An isoleucine on a strand of the target, a cyclic nucleotide-binding domain protein from Bacillota, stood out at this site: all three binding loops of the starting nanobody converged on it.

Target sequence: MKEIVEKDRLEYFFGEQQAHFRQRPPVIKLVEFEKGEILNDPLKPLDRFYILVRGSVSIYNLTEDGSIRYISKASSGTLLGDMEFSGAGNQSFYIEAAETVLCLAMPFRENLDILENDPVFLRFVLRQLAGKLSLSAVMTASAQTLEEKVLFFLGKIQTDHTISSVNQAFQALHCSRRQLQRVLKKLCDEGLIIKTGRGCYRLKE

Starting nanobody, numbered sequentially along the chain: QVQLQESGGGLVQAGGSLRLSCAASGSNISNNPAGWYRQAPGKQREFVAISILEREIYAGSVKGRFTISRDNAKNTVYLQMNSLEPEDTAVYYCNVFRAGEHYWGQGTQVTVSA

Backbone model:
């Protein structure tokens, strides 16, 4: 992680996110993560917020048997540090830069008094936590069909409404590759999703 | 793209030790999950150990006997296997997870004789 010190770049990206704040955070920085860097380590609670403003991240966890479980891809507008801020614990997921990523960074120590009393920011945190809860609920639901899980995944979990790799998707959906390919073909035939390339799909409208 | 090469397997008597190495090329893996899996004849591949950042997780059957470690300067992951038992006989595979993809080595045979 390195700080981008150019003020014009910081102000540009803060401008894109300023609707989430009633008051500007007293200390805000623009930071860069290189491809493969970890933004969130579940063993080390964050001491700051990050707001993703460019690039994409892969979200995954380790199960008790050491397996990697891919959850999703996220990009611009994603907030990190919301669980630590709310006192709900820390995030249980690894978050890794899938490419070069830019974030707005707001250390808790310098910003907490202002942000705790900012109702616009608190609604943003609430939406972020609600989104994470919805993801957790889908991943634990045993009564949903694979078709329903795929449509929910594309519509509510994936921020760009796409599957960019079948290999990642079947892991997140807890099914076999063959099962997922069968369902994807069925959903394409029904006109609910569109194949956009080898192993790539998006939600129709 | 990550390419993985395992080495250090072989034949050893029960109670002995071996050190497996997994050399990565194509990308730096210092911050990526990297680990070891094994497959005995007629069985499914099973988890042995995984390392990410400051975290290390071991299968219950190897905990206390095996140690995973890294040399980031050499872009290499190690598995130190001590107090080997005949039940540890398997092909050991290195795995790295990076940018949403699993990368596997070709495997190295470990045989533990009684």
């Amino acid at each position: 992680m390195k700080e981008i010190v150019e003020k014009d770049r910081l102000e540009y990206f803060f401008g894109e996110q300023q609707a989430h704040f009633r008051q500007r955070p007293p200390v805000i920085k623009l930071v860069e993560f290189e491809k493969g860097e970890i933004l969130n380590d579940p063993l080390k609670p964050l001491d700051r917020f990050y707001i993703l403003v460019r690039g994409s991240v892969s979200i995954y966890n380790l199960t008790e048997d050491g397996s990697i479980r891919y959850i999703s891809k996220a990009s611009s507008g994603t907030l990190l540090g919301d669980m630590e801020f709310s006192g709900a614990g820390n995030q249980s997921f690894y978050i890794e830069a899938a490419e070069t990523v830019l974030c707005l960074a707001m250390p808790f120590r310098e910003n907490l008094d202002i942000l705790e009393n900012d109702p616009v920011f608190l609604r943003f945190v609430l939406r972020q936590l609600a989104g994470k809860l919805s993801l957790s609920a889908v991943m634990t639901a045993s009564a949903q069909t694979l078709e329903e899980k795929v449509l929910f995944f594309l519509g509510k979990i994936q921020t760009d409404h796409t599957i960019s790799s079948v290999n990642q998707a079947f892991q997140a959906l807890h099914c076999s590759r063959r099962q997922l390919q069968r369902v994807l073909k069925k959903l394409c035939d029904e006109g609910l999703i569109i194949k956009t390339g080898r192993g790539c799909y998006r939600l129709k409208e | 793209q990550v390419q993985l090469q395992e080495s250090g397997g072989g034949l050893v008597q029960a109670g002995g030790s071996l050190r497996l190495s997994c050399a990565a090329s194509g990308s730096n893996i210092s911050n990526n999950p990297a680990g070891w899996y094994r497959q005995a004849p007629g069985k499914q591949r099973e988890f042995v150990a995984i390392s990410i950042l400051e975290r290390e997780i071991y299968a219950g059957s190897v905990k206390g006997r095996f140690t995973i470690s890294r040399d980031n300067a050499k872009n290499t992951v190690y598995l130190q296997m001590n107090s080997l038992e005949p039940e540890d006989t398997a092909v050991y595979y290195c795995n790295v997870f990076r940018a949403g993809e699993h990368y596997w080595g070709q495997g190295t045979q470990v045989t533990v004789s009684a």

That isoleucine was I68. Near it, the target offered the rings of Y60 and Y94, the acidic E96 and the backbone of G66. Every structure and every effect on binding described here was predicted by computation, not measured. Each mutant was built from the best design so far, the current lead, and compared with it.

## Mutant 1: I52L

The binder's I52, in CDR2, rested against the target's Y94. With I52L, the modelled interaction was essentially unchanged, and the starting design remained the lead. Leucine kept Y94 and reached the target's L62, as did the binder's I50, but the added contact brought no evident benefit.

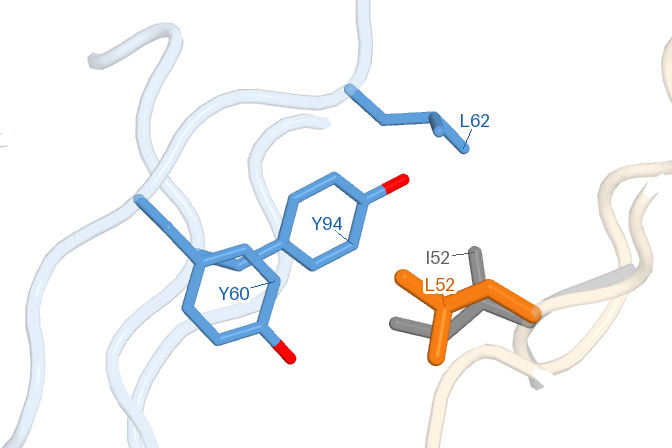
I52L near the target's Y60, L62 and Y94, with the old side chain gray, the new one orange and target residues blue. Here and below, any dashes link polar atoms that lie close in one sampled model; a bond that most other predictions lack is treated as absent in the text.

## Mutant 2: N32Y

In CDR1, N32 formed a hydrogen bond with the target's E96. N32Y weakened the modelled interaction and was dropped. The mutant could not be placed reliably; a bulky ring probably could not reproduce the small amide's bond.

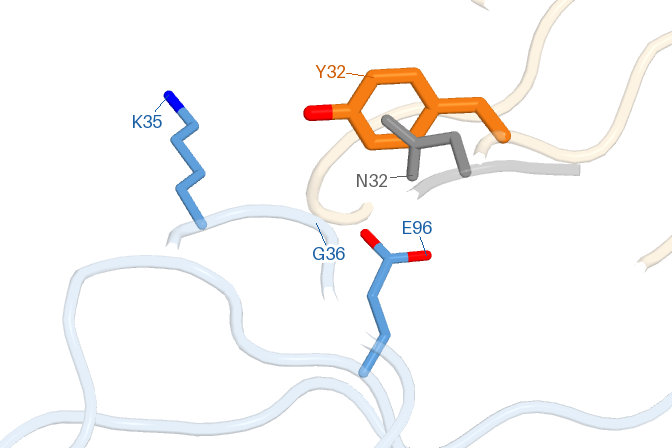
N32Y with the target's K35, G36 and E96.

## Mutant 3: R55Y

R55Y replaced a CDR2 arginine that lay along the target's L43. The modelled interaction got weaker, so arginine stayed. The binding geometry became uncertain, perhaps because the position needed a flexible, positively charged side chain.

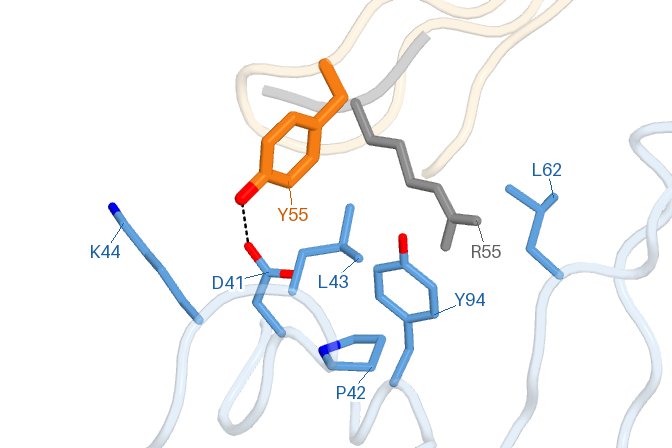
R55Y among the target's D41, L43, K44 and Y94.

## Mutant 4: I52L+R55E+H102N

Here I52 touched the target's Y94 and R55 its L43, while H102, in CDR3, contacted the target's I68 and hydrogen-bonded to its Q171. The triple replacement gave a weaker modelled interaction and was discarded. No dependable complex emerged. Since I52L alone had been neutral, suspicion fell on the charge reversal or the lost histidine.

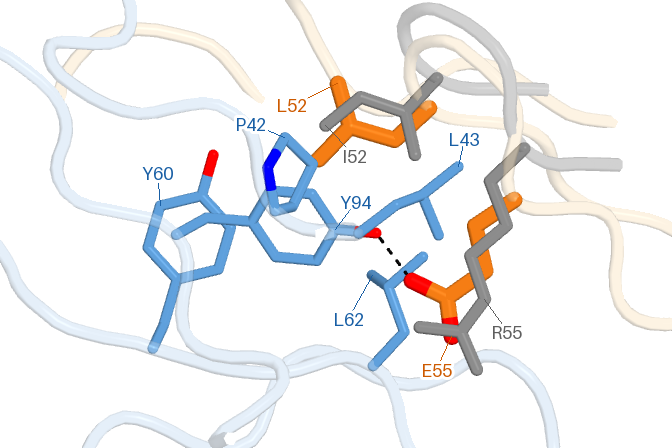
R55E and I52L beside the target's L43, Y60, L62 and Y94.

## Mutant 5: E101L

CDR3's E101 only grazed the target's S165 and Q168. With leucine there, the modelled interaction weakened, and the lead stood. The nanobody's placement was unclear, and such faint original contacts did not explain the loss.

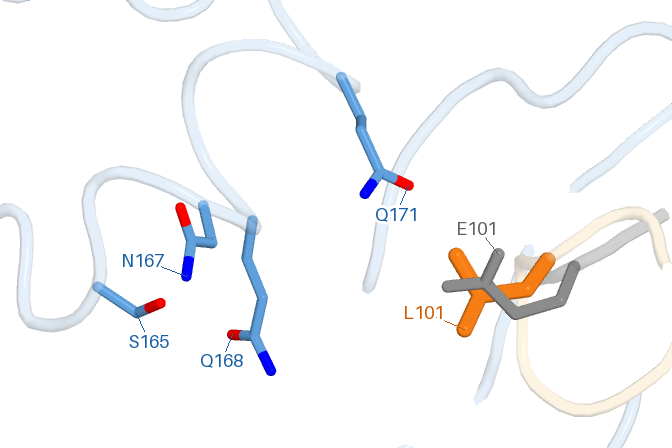
E101L near the target's S165, N167, Q168 and Q171.

## Mutant 6: I52T

I52T put a smaller, polar side chain in place of the isoleucine against the target's Y94. The modelled interaction became weaker, and I52 was retained. No trustworthy arrangement was found. Given that leucine was tolerated, the position probably needed more hydrocarbon than threonine supplied.

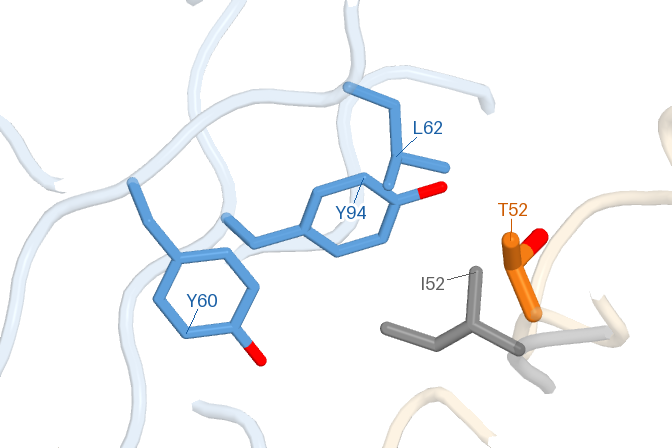
I52T laid onto the earlier design's pose, with the target's Y60, L62 and Y94.

## Mutant 7: E54W

E54, in CDR2, brushed the target's K44. Tryptophan in its place made the modelled interaction weaker and was not kept. The prediction left the complex unresolved; a lost attraction to lysine or the ring's bulk might have been responsible.

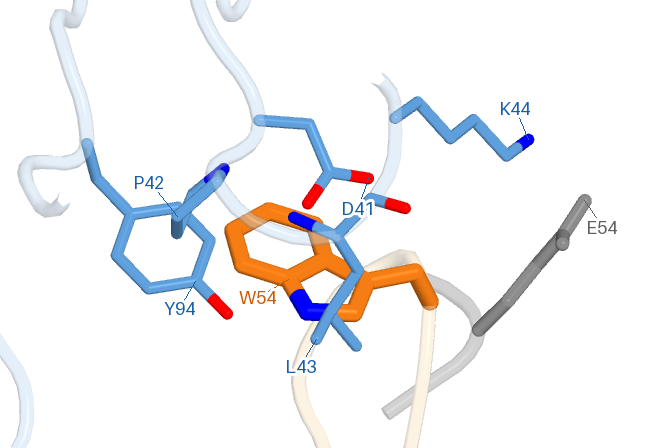
E54W laid onto the earlier design's pose, near the target's D41, L43 and K44.

## Mutant 8: I50H+I57Q+R98F

In CDR2, I50 leaned on the target's I68, and I57 skimmed its L62. In CDR3, R98 made only glancing contact with the target's K35, G36 and E96. The modelled interaction got much stronger, and this mutant became the current lead.

H50 settled against the target's L62 and G66 and hydrogen-bonded to the G66 backbone, while Q57 bonded to the E64 backbone. F98 lay over K35 and G36. Nearby, the binder's N32 gained a bond to the G36 backbone, and its A99 met K35. Polar side chains thus seemed to suit the exposed backbone, and a flat ring the surface left open by glycine. Because the replacements came together, none could take the credit alone.

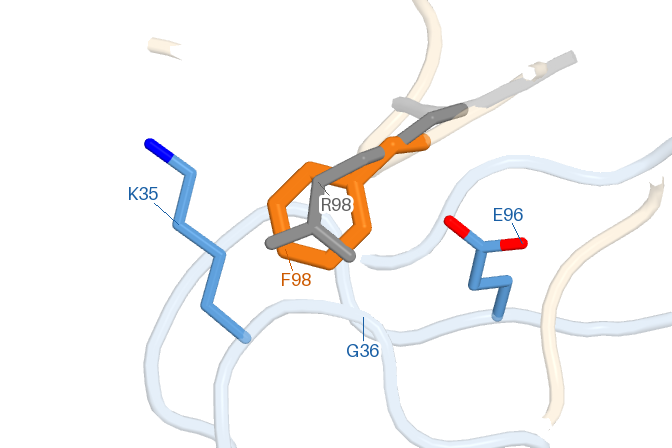
R98F with the target's K35, G36 and E96.

## Mutant 9: N31S+I52L+F97R

CDR1's N31 scarcely reached the target's I38, I52 sat against its Y94, and CDR3's F97 rested on its Y60 and I68. A much weaker modelled interaction followed these replacements, and the lead was unchanged. The mutant had no convincing placement. Putting a charge on that hydrophobic patch was a plausible cause, though F97R was not tested alone.

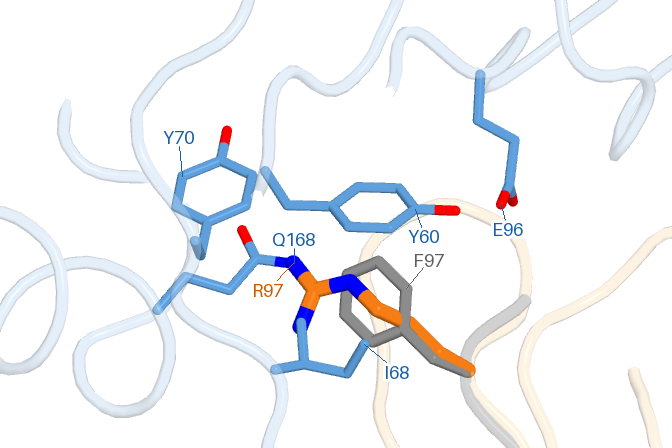
F97R laid onto the earlier design's pose, with the target's Y60, I68, Y70 and E96.

## Mutant 10: R55L

In the current lead, R55 formed a salt bridge with the target's D41, lay along its L43 and hydrogen-bonded to its Y94. R55L left the modelled interaction far weaker and was set aside. Its docking was uncertain. Leucine could offer hydrocarbon to L43 but neither polar contact, which suggested that arginine's charged tip mattered.

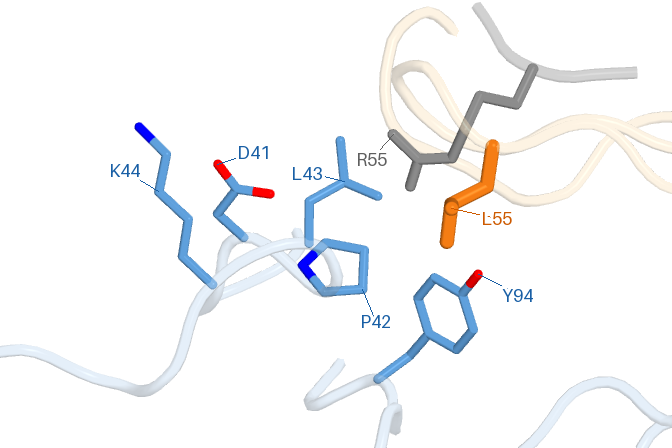
R55L beside the target's D41, L43, K44 and Y94.

## Mutant 11: N31Q

N31Q lengthened the binder's asparagine, which was at the edge of contact with the target's I38. The modelled interaction strengthened, making this the new lead. Q31 hydrogen-bonded to the I38 backbone, presumably because the extra methylene brought its amide within reach. The gain came even though the binder's R55 lost its bond to the target's Y94.

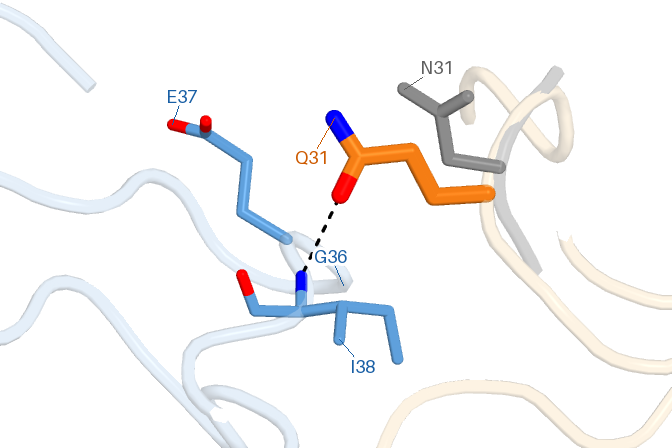
N31Q with the target's G36, E37 and I38.

## Mutant 12: Q31N+Q57K+F97L

The binder's Q31 held that bond to the I38 backbone, Q57 now only skirted the target's L62, T63, E64 and G66, and F97 covered its Y60 and I68. Replacing all three made the modelled interaction much weaker, and none was carried forward. No reliable structure resulted. Undoing the previous gain probably contributed, but the added charge and the missing ring could not be judged separately.

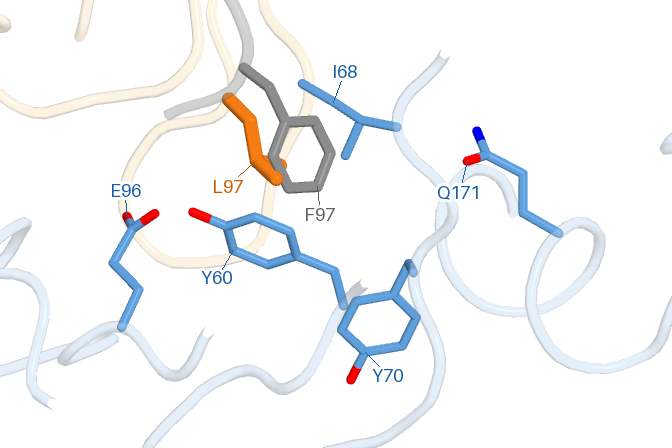
F97L among the target's Y60, I68, Y70 and E96.

## Mutant 13: R55L

R55L was applied to the lead carrying Q31, in which arginine still paired with the target's D41 and touched its L43. The modelled interaction again weakened sharply, so R55 stayed. The mutant's position on the target was unresolved. With the Y94 bond already absent, the salt bridge looked like the important loss.

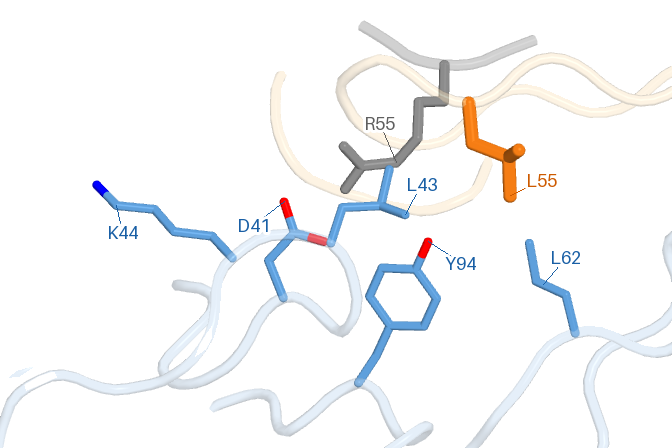
R55L near the target's D41, L43, L62 and Y94.

## Mutant 14: P33Y

P33, in CDR1, nestled against the target's Y60 and I68. With tyrosine there, the modelled interaction grew far stronger, and the mutant took over as the current lead.

Y33 kept I68, reached L62 and hydrogen-bonded to the G66 backbone. Its likely advantage was a ring that covered hydrophobic side chains while carrying a hydroxyl to the backbone beyond. The surroundings adjusted too: the binder's framework Y37 bonded to the target's S67, and I52 gained the target's I38 and Y60, although Q31 lost its bond to I38.

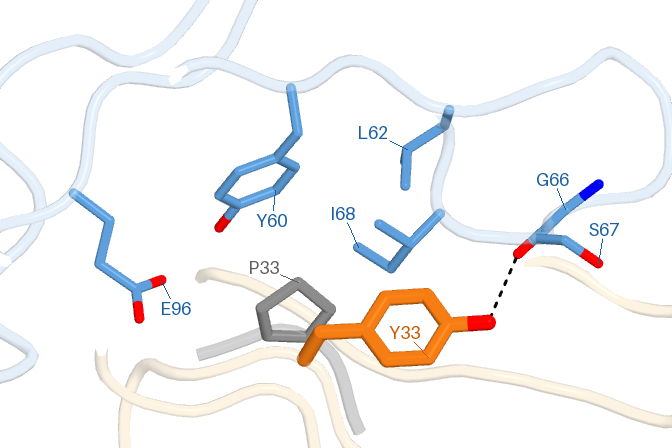
P33Y with the target's Y60, L62, G66, S67 and I68.

## Mutant 15: F98G

F98G removed the binder's ring from the target's K35 and G36. The modelled interaction was much weaker, and F98 was kept. Glycine merely grazed the target's E96. The binder's N32 lost its bond to G36, and its I52 lost I38; a new backbone bond from its G100 to the target's S58 did not compensate. The ring probably both covered the target loop and steadied neighbouring contacts.

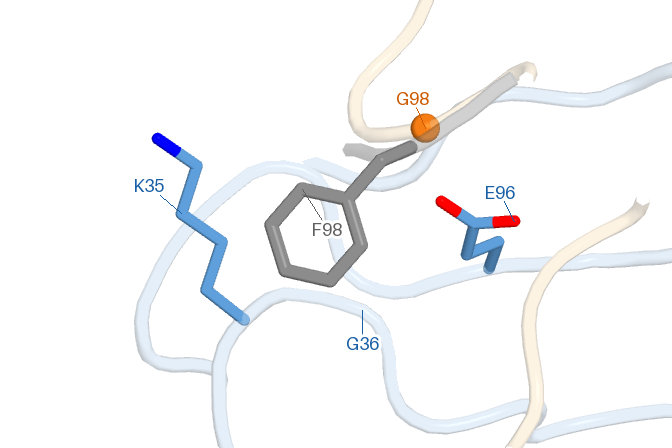
F98G beside the target's K35, G36 and E96.

## Mutant 16: I52M

By now the binder's I52 touched the target's I38, Y60 and Y94. Methionine left the modelled interaction about as strong, and the lead kept isoleucine. M52 held both tyrosines but not I38. As the leucine and threonine mutants had suggested, hydrophobic bulk seemed to matter more than exact shape.

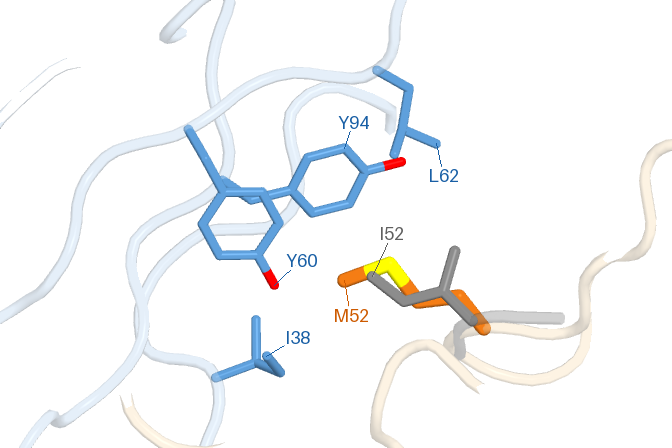
I52M among the target's I38, Y60, L62 and Y94.

## Mutant 17: F97L+F98L+A99M

In CDR3, F97 lay on the target's Y60 and I68, and F98 on its K35 and G36. A99 fitted against the target's K35 and A98, with its backbone bonded to E96. These replacements greatly weakened the modelled interaction and were not adopted. The complex could not be predicted with confidence. Losing the rings, crowding the alanine's space, or both could have been the cause.

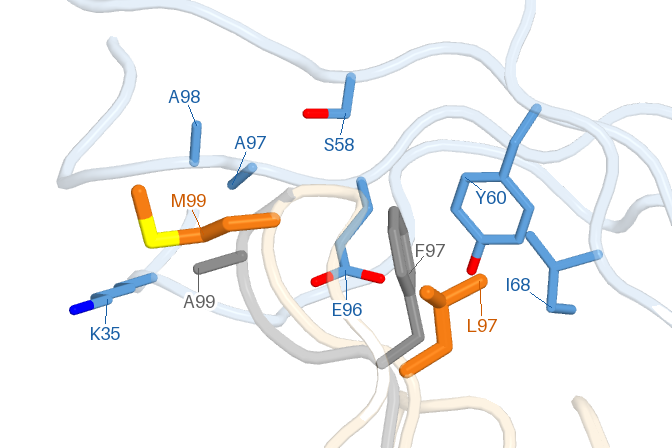
A99M and F97L with the target's K35, Y60, I68, E96 and A98.

## What the target wants from a binder

The best design was mutant 14, carrying N31Q+P33Y+I50H+I57Q+R98F. Its modelled interaction was far stronger than at the start, and its interface was predicted with confidence.

Final nanobody: QVQLQESGGGLVQAGGSLRLSCAASGSNISQNYAGWYRQAPGKQREFVAHSILEREQYAGSVKGRFTISRDNAKNTVYLQMNSLEPEDTAVYYCNVFFAGEHYWGQGTQVTVSA

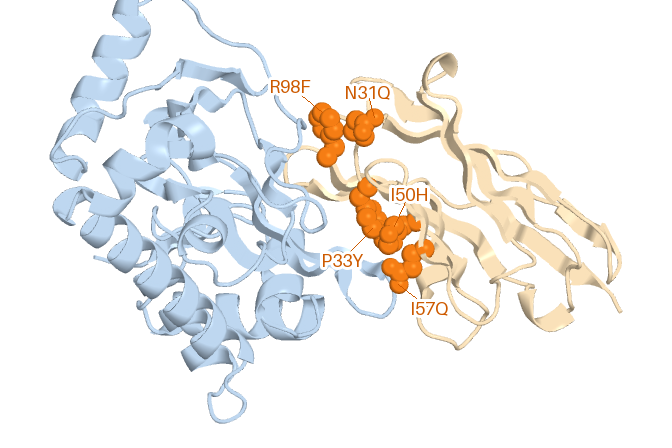
The whole final complex, with the target pale blue, the binder pale orange and side chains that differ from the start as orange spheres.

The predictions favored aromatic cover for the target's hydrophobic strands: the binder's Y33 over L62 and I68, and F97 over Y60 and I68, with H102 also on I68. Another ring, F98, suited the target's K35 and G36. Binder position 52 needed a sizeable hydrophobic residue against Y94, with isoleucine, leucine and methionine performing alike.

Around that core, the models favored hydrogen bonds to the target's backbone, from Y33 and H50 to G66, Q57 to E64, and N32 to G36. N32 and the backbone of A99 also held the target's E96. Glutamine was preferred to asparagine at binder position 31, although its bond did not persist. Position 55 called for arginine, paired with the target's D41 and, in the final design, bonded to Y94 again.

The predictions argued against replacing the binder's R55, and against tyrosine at 32, threonine at 52, tryptophan at 54, glycine at 98 or leucine at 101. Every mutant lacking F97 also had a much weaker modelled interaction, but each carried other replacements, so the case for that ring remained indirect.